A binder for this site on a Streptomyces peptidoglycan-binding protein faces a mixed chemical problem. The surface is built from helices and loops, with charged side chains lying close to methionine and tryptophan. Covering the nonpolar groups can release ordered water, but any polar group buried along with them needs a new hydrogen-bonding partner. The binder here is a 113-residue nanobody, and all the structures and binding effects described are computed, not measured.

Target sequence: MNTSGYVPFPGSEWFKSEPNSPIIKMMAMRLVAEGCTEFGPAGPPSAHPLSGRHWTTYHRDSYAMWQRMLGYQGADADGWPGATSWGKLRVPYSE

Starting nanobody: DVQLVESGGGLVQPGGSLRLSCAASESIFRGYAMAWYRQGPGEQRELVAVILSIGGTKYADSVKGRFTISRDNAKNMVYLLMSNLRPEDTAVYYCNRLGMEPWGQGTQVTVSS

Backbone model:
């Protein structure tokens, strides 16, 4: 657990269940801050699925951008979160 | 407060080096990826280099191996070390939060014999 208040890696299978969670929304906000969405640093419109809590292919695509920025390629940048890339993203808890 | 201030530009000969600096307010800088852009005469602003808040970097193909972006998170500073400069690197250089307002005034780099 990150003692600075960051969400620990939820596990690979959790993401593949296409979860609906505030964790997904907070993850997407961090991806926006790092420039890892198709909308750039301004972020997605409020109606776009990337602004919501439900994991979608938009989230997977944005996470793949994050993985590529960290230096991962191919199967290692497939948009499915792993523990190392998750930890580097520093996803805060929601209020 | 100072929002974005670029410095370190100047006139250099081909093959020369320069180090650009960018001071940013904490609200623009902390937790965000930062970038250097450049704009030549009559051209659109183009992305040169990106640095993640954790320090990972990415470069435009035209500058790979010659330019190095870095950041000092304690001082809210971004740097661009430019080596082996070429005439086509002539431009106004801007640091920025990936294309978002505000923009600084930039710093002029001129590479000429």

Residues are numbered sequentially along each chain, not by an antibody scheme. In the starting model, the nanobody's CDR1 loop makes backbone hydrogen bonds to target Arg30 and Ala33. CDR2 hydrogen-bonds to target Glu34 and covers Trp66, Met69 and Lys88, while CDR3 rests on target Pro41 and Ala42. Each variant is made from, and compared with, the best design so far, called the parent sequence.

## Variant 1: G31R/I54M

Given G31R/I54M, the model expects greatly diminished binding. In the parent, the backbone of CDR1 Gly31 hydrogen-bonds to target Arg30, and CDR2 Ile54 lies against target Trp66 and Lys88. The variant cannot be placed reliably. A new arginine might repel target Arg30, or flexible methionine might fit less snugly than isoleucine, but the two effects cannot be separated.

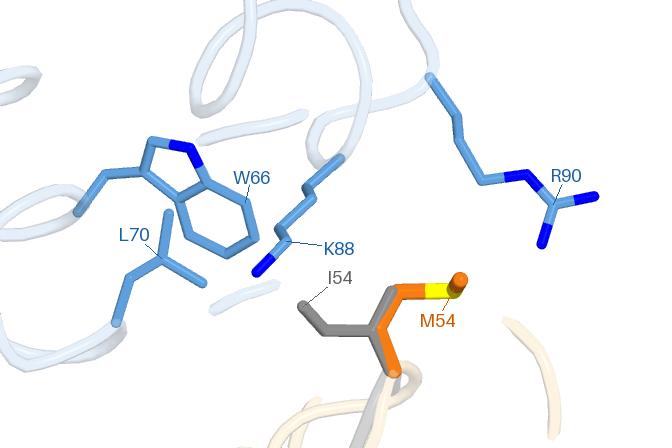
I54M laid onto the parent's pose near target Trp66, Leu70, Lys88 and Arg90, with the old side chain gray, the new one orange and target residues blue. These views use one predicted model apiece and draw its polar contacts as dashes; the text goes by what most predictions agree on, which may be fewer bonds.

## Variant 2: L52Y

Once L52Y is introduced, the predicted interaction weakens sharply. Leu52 of CDR2 normally nestles among target Glu34, Trp66 and Met69. With tyrosine, no dependable binding arrangement emerges, which suggests that a large, rigid ring does not fit this space.

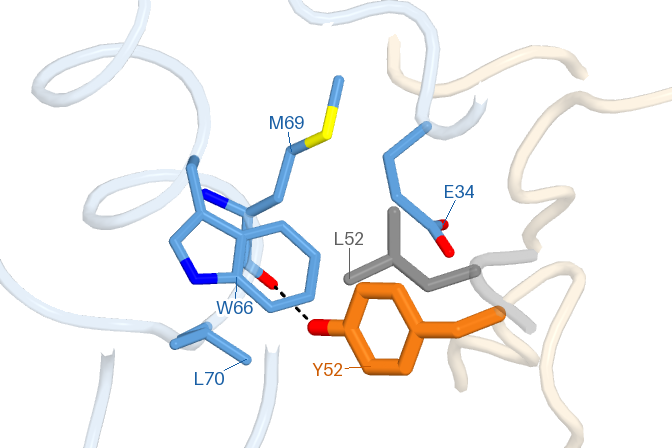
L52Y beside target Glu34, Trp66, Met69 and Leu70.

## Variant 3: I54N/L98I

The I54N/L98I variant shows greatly reduced binding in the model, and its position on the target is uncertain. Asparagine puts a polar amide where Ile54 covered target Trp66 and Lys88. In CDR3, isoleucine moves the branch point of Leu98, which touched target Pro41, closer to the backbone. Either could be responsible.

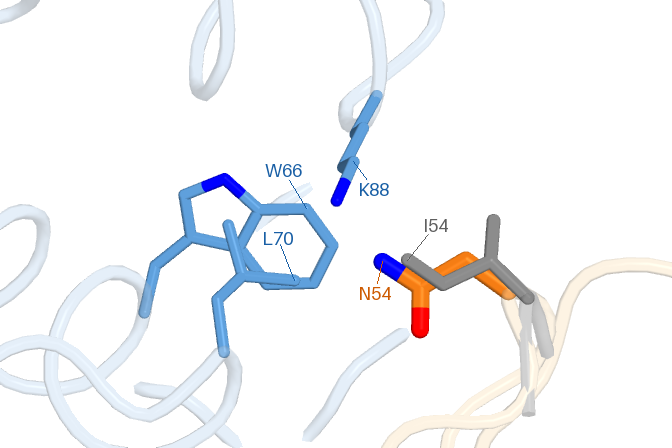
I54N laid onto the parent's pose near target Trp66, Leu70 and Lys88.

## Variant 4: Y32K

Our model estimates that Y32K diminishes binding. The parent's Tyr32 ring, in CDR1, rests on target Ala33, whereas the lysine variant has no well-defined placement. A positive charge may be unwelcome here, though that small original contact does little to explain the result.

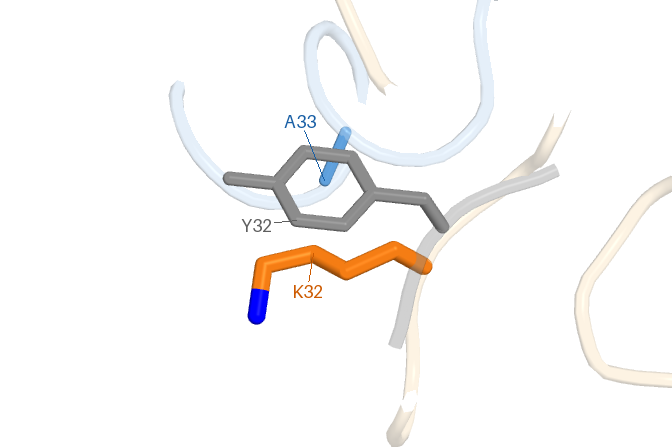
Y32K beside target Ala33.

## Variant 5: Y32K/M100Y

Given Y32K/M100Y, much poorer binding is expected, with no trustworthy model of the complex. Met100 of CDR3 had lain on target Pro41 and Ala42. Because the loss exceeds that of Y32K alone, tyrosine probably adds a penalty, perhaps by conforming to this loop less readily than methionine.

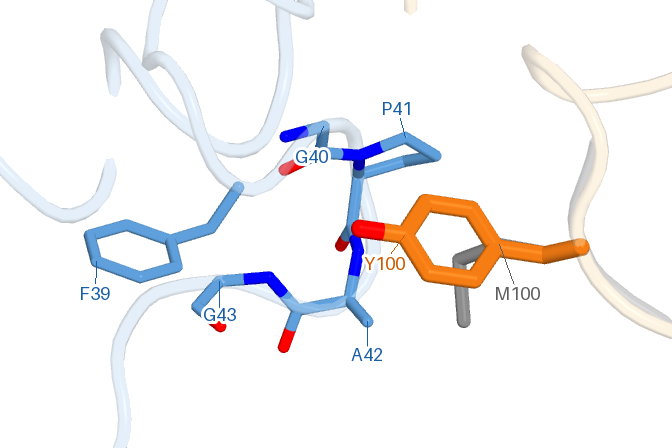
M100Y laid onto the parent's pose beside the target loop from Phe39 to Gly43.

## Variant 6: Y32N/K58L

With Y32N/K58L in place, the computed interaction weakens. The mutations replace the ring touching target Ala33 and the CDR2 lysine lying along target Met69. The new contacts cannot be read with confidence, and this variant alone cannot tell us which mutation matters.

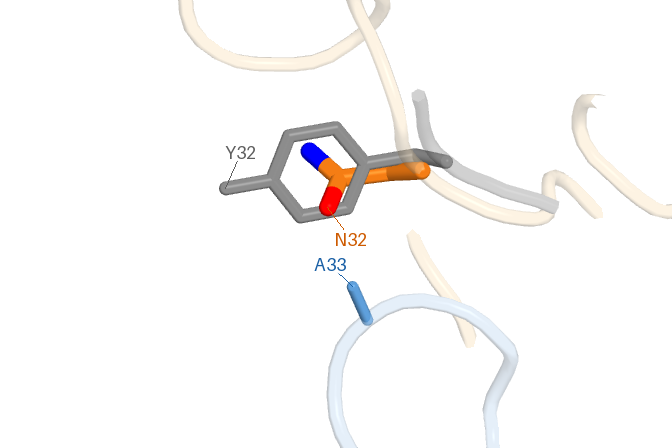
Y32N beside target Ala33.

## Variant 7: L52S

The L52S variant shows essentially unchanged predicted binding. Serine still touches target Met69 but gives up leucine's contacts with Glu34 and Trp66. Set beside L52Y, this suggests that the position tolerates empty space better than extra bulk. The parent sequence is kept.

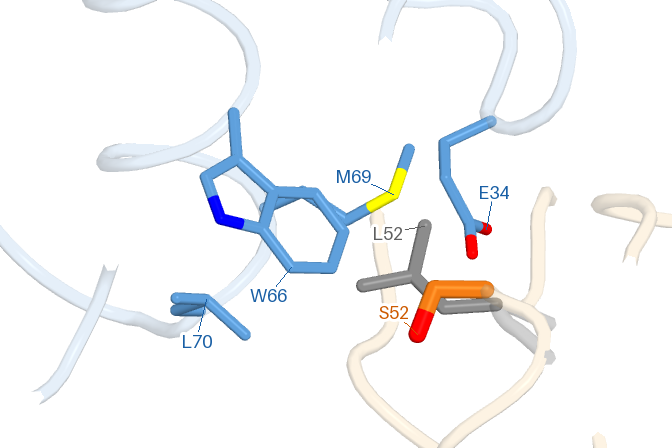
L52S beside target Glu34, Trp66, Met69 and Leu70.

## Variant 8: K58L

Our model estimates that K58L reduces binding. Leucine might seem a natural neighbor for target Met69, yet the variant settles into no clear arrangement. Lysine's longer reach or its terminal amine may be needed. This mutation could by itself account for the loss in variant 6.

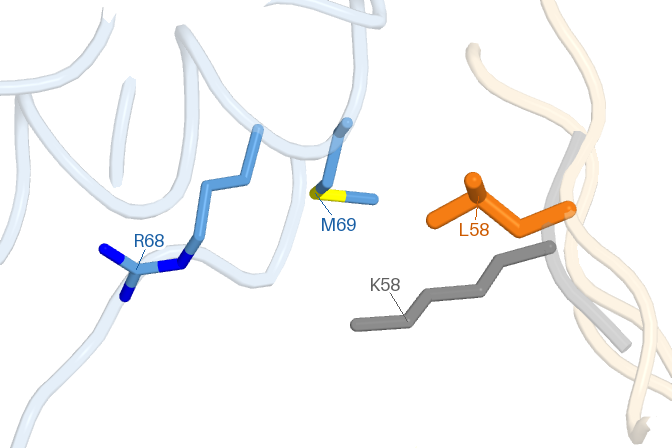
K58L beside target Arg68 and Met69.

## Variant 9: L98Y/G99R

Given L98Y/G99R, the model expects greatly improved binding. In CDR3, Leu98 had touched target Pro41, while Tyr98 lies against target Gly35 and Met69. Gly99 had no stable contact, but Arg99 hydrogen-bonds to the backbone of target Gly35 and Thr37. Glycine leaves room for a ring to approach, and arginine is a good donor to exposed carbonyls, so both mutations plausibly contribute.

Elsewhere, nanobody Ser53 gains a hydrogen bond to target Arg30 and Met100 reaches target Val32 and Gly40, although Ile54 leaves target Trp66. This variant becomes the parent sequence.

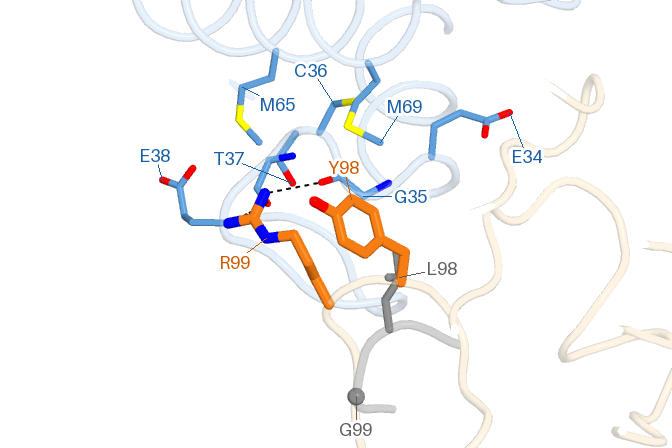
L98Y/G99R among target Glu34 to Glu38, Met65 and Met69.

## Variant 10: L52P

Once L52P is introduced, the modelled interaction persists at about the same strength. Compact proline keeps leucine's contacts with target Trp66 and Met69. The backbone of nanobody Ala33 gains a hydrogen bond to target Glu34, and Arg99 reaches target Gly40 and the Glu38 backbone, but Met100 loses target Val32 and Gly40. These shifts appear to balance, and the mutation is not retained.

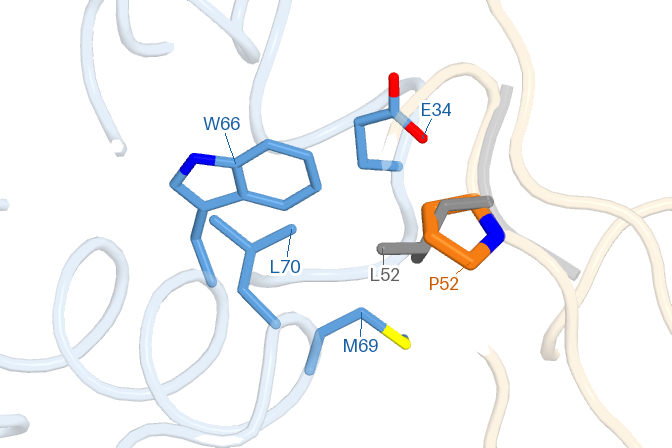
L52P beside target Glu34, Trp66, Met69 and Leu70.

## Variant 11: Y32P

The Y32P variant shows much weaker predicted binding and cannot be positioned with confidence. In this parent, Tyr32 touches target Ala33 and Pro41. Proline also restricts the main chain, so it may disturb the backbone hydrogen bonds made by its CDR1 neighbors, Gly31 and Ala33.

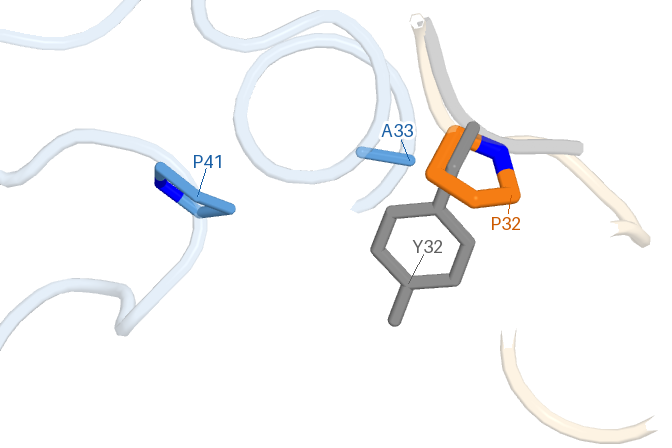
Y32P beside target Ala33 and Pro41.

## Variant 12: L52R/R99G

Our model estimates that L52R/R99G greatly diminishes binding, leaving the geometry unresolved. A long, charged side chain replaces the leucine against target Trp66 and Met69, while glycine removes the side chain that bonded to target Gly35 and Thr37. Crowding and lost hydrogen bonds are both plausible causes.

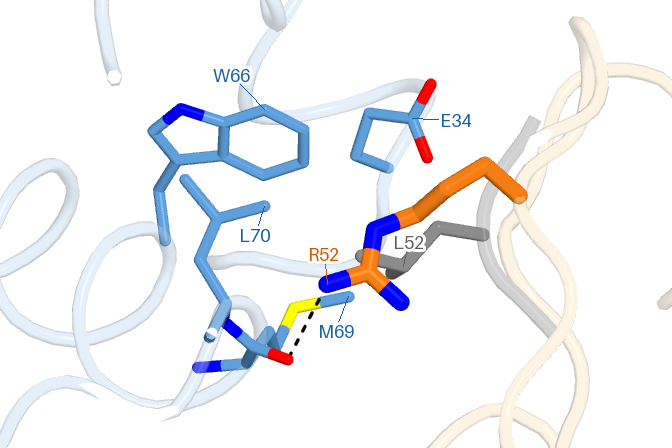
L52R beside target Glu34, Trp66, Met69 and Leu70.

## Variant 13: Y98N

Given Y98N, binding is expected to fall steeply. Asparagine touches target Gly40 in place of Gly35 and Met69. The damage spreads: nanobody Arg99 loses its hydrogen bond to target Gly35, Ser53 loses its bond to target Arg30, and Arg97 leaves target Pro41. This single mutation suggests that the tyrosine ring both supplies contact and helps position the surrounding residues.

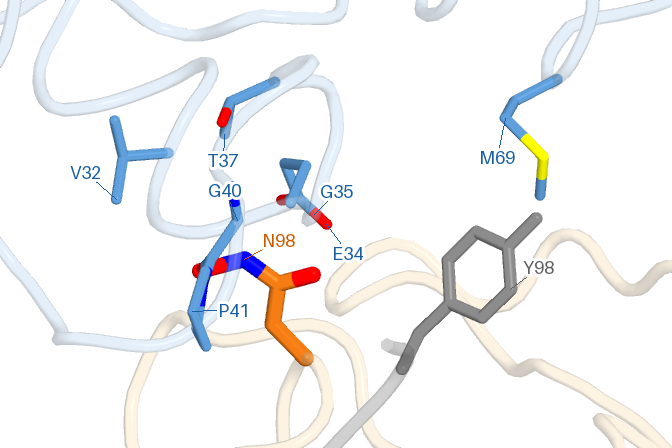
Y98N among target Val32, Glu34, Gly35, Thr37, Gly40, Pro41 and Met69.

## Variant 14: L52A/R99G

With L52A/R99G, the predicted interaction weakens severely. Ala52 keeps target Met69 but loses Trp66, and Gly99 only grazes target Gly40 and Pro41, without arginine's hydrogen bonds. Nanobody Val50, Ser53 and Met100 also lose contacts with target Met69, Arg30 and Val32, respectively. Since serine and proline are tolerated at position 52, removing Arg99 is the likelier cause, although it is not tested alone.

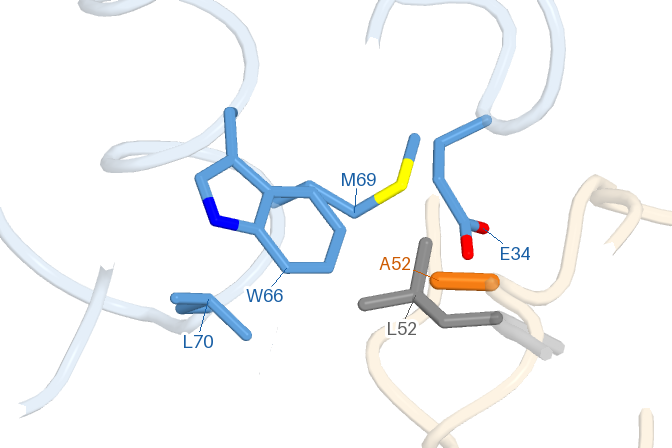
L52A beside target Glu34, Trp66, Met69 and Leu70.

## Variant 15: Y32N

The Y32N variant shows improved binding in the model. Tyrosine had rested on target Ala33 and Pro41, while asparagine merely brushes target Ala33 and Glu34. The new contacts appear in CDR3, where Arg99 lies against target Gly35 and adds a hydrogen bond to the Glu38 backbone, as Met100 withdraws from target Val32 and Gly40.

A small, neutral residue may let CDR3 settle differently, but L52P causes similar shifts without benefit, so the contacts do not fully explain the gain. In variant 6, this mutation came with the unfavorable K58L and the original CDR3. It now enters the parent sequence.

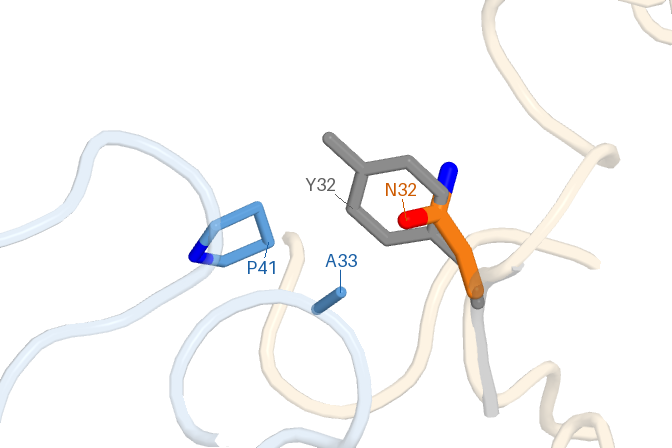
Y32N beside target Ala33 and Pro41.

## Variant 16: A33R/K58F

Our model estimates that A33R/K58F cuts binding sharply, and it offers no reliable complex. Nanobody Ala33 pairs backbone to backbone with target Ala33 and touches target Glu34, a close approach that arginine may obstruct. Lys58 lies along target Met69 and, in this parent, hydrogen-bonds to the target's Arg68 backbone. Neither phenylalanine nor the earlier leucine can supply that bond. The share of each mutation is unknown.

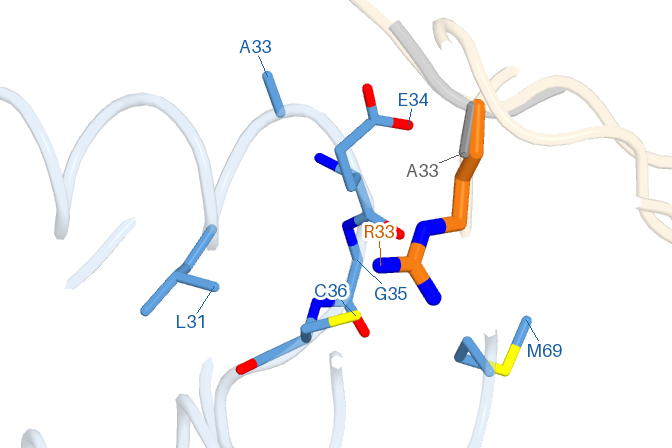
A33R laid onto the parent's pose near target Leu31, Ala33 to Cys36 and Met69.

## Variant 17: S53Q

Given S53Q, the model expects far weaker binding. Ser53 of CDR2 hydrogen-bonds to target Arg30 and Glu34, engaging the latter through its backbone as well. Glutamine can also donate and accept hydrogen bonds, yet the variant has no convincing placement. Its longer side chain probably overshoots partners that serine reaches at close range.

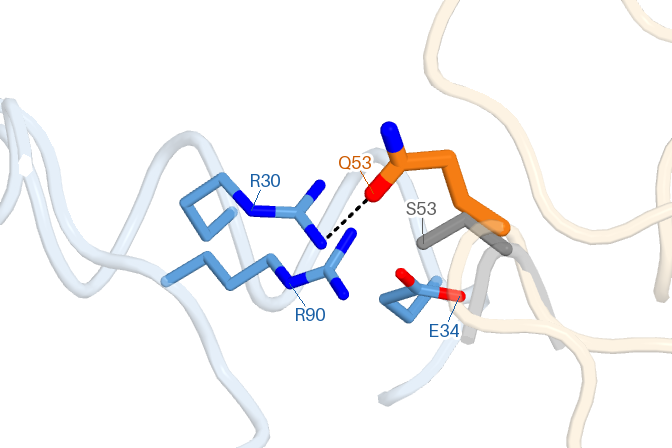
S53Q beside target Arg30, Glu34 and Arg90.

## What the target asks of a binder

The best design is variant 15, which carries Y32N/L98Y/G99R. Its interface is modelled with confidence, and its predicted binding is far better than that of the starting nanobody.

Final sequence: DVQLVESGGGLVQPGGSLRLSCAASESIFRGNAMAWYRQGPGEQRELVAVILSIGGTKYADSVKGRFTISRDNAKNMVYLLMSNLRPEDTAVYYCNRYRMEPWGQGTQVTVSS

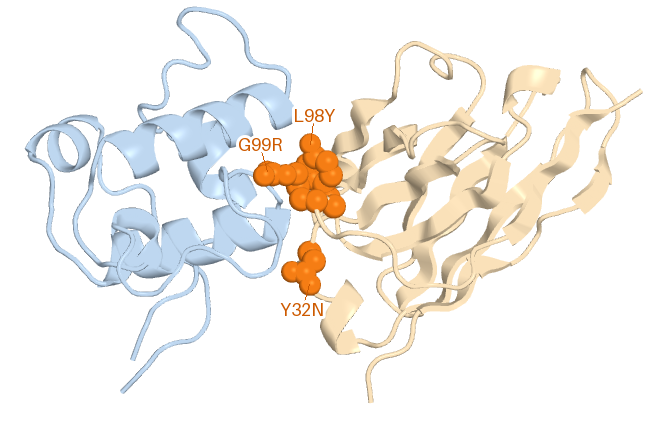
The whole final complex, with the target pale blue, the nanobody pale orange and the side chains that differ from the start as orange spheres.

In CDR3, the predictions favor tyrosine at position 98 against target Gly35, together with arginine at 99 bonding to the backbone of target Gly35, Thr37 and Glu38. Nanobody Arg97 and Met100 flank this pair and cover target Pro41. In CDR1, they favor small, neutral asparagine at 32, between the Gly31 and Ala33 whose backbones bond to target Arg30 and Ala33.

In CDR2, they favor short, polar serine at 53 for target Arg30 and Glu34, and lysine at 58 for target Met69 and the Arg68 backbone. Nanobody Val50 and Leu52 also cover target Met69, and position 52 accepts smaller residues. Ile54 lies on target Trp66, Lys88 and Arg90, though it is never varied alone.

The predictions argue against a bulky ring at nanobody position 52, lysine or proline at 32, a longer side chain at 53 and a purely nonpolar one at 58. Above all, they favor keeping the tyrosine and arginine of CDR3, since every variant that shrinks either is expected to bind far more weakly.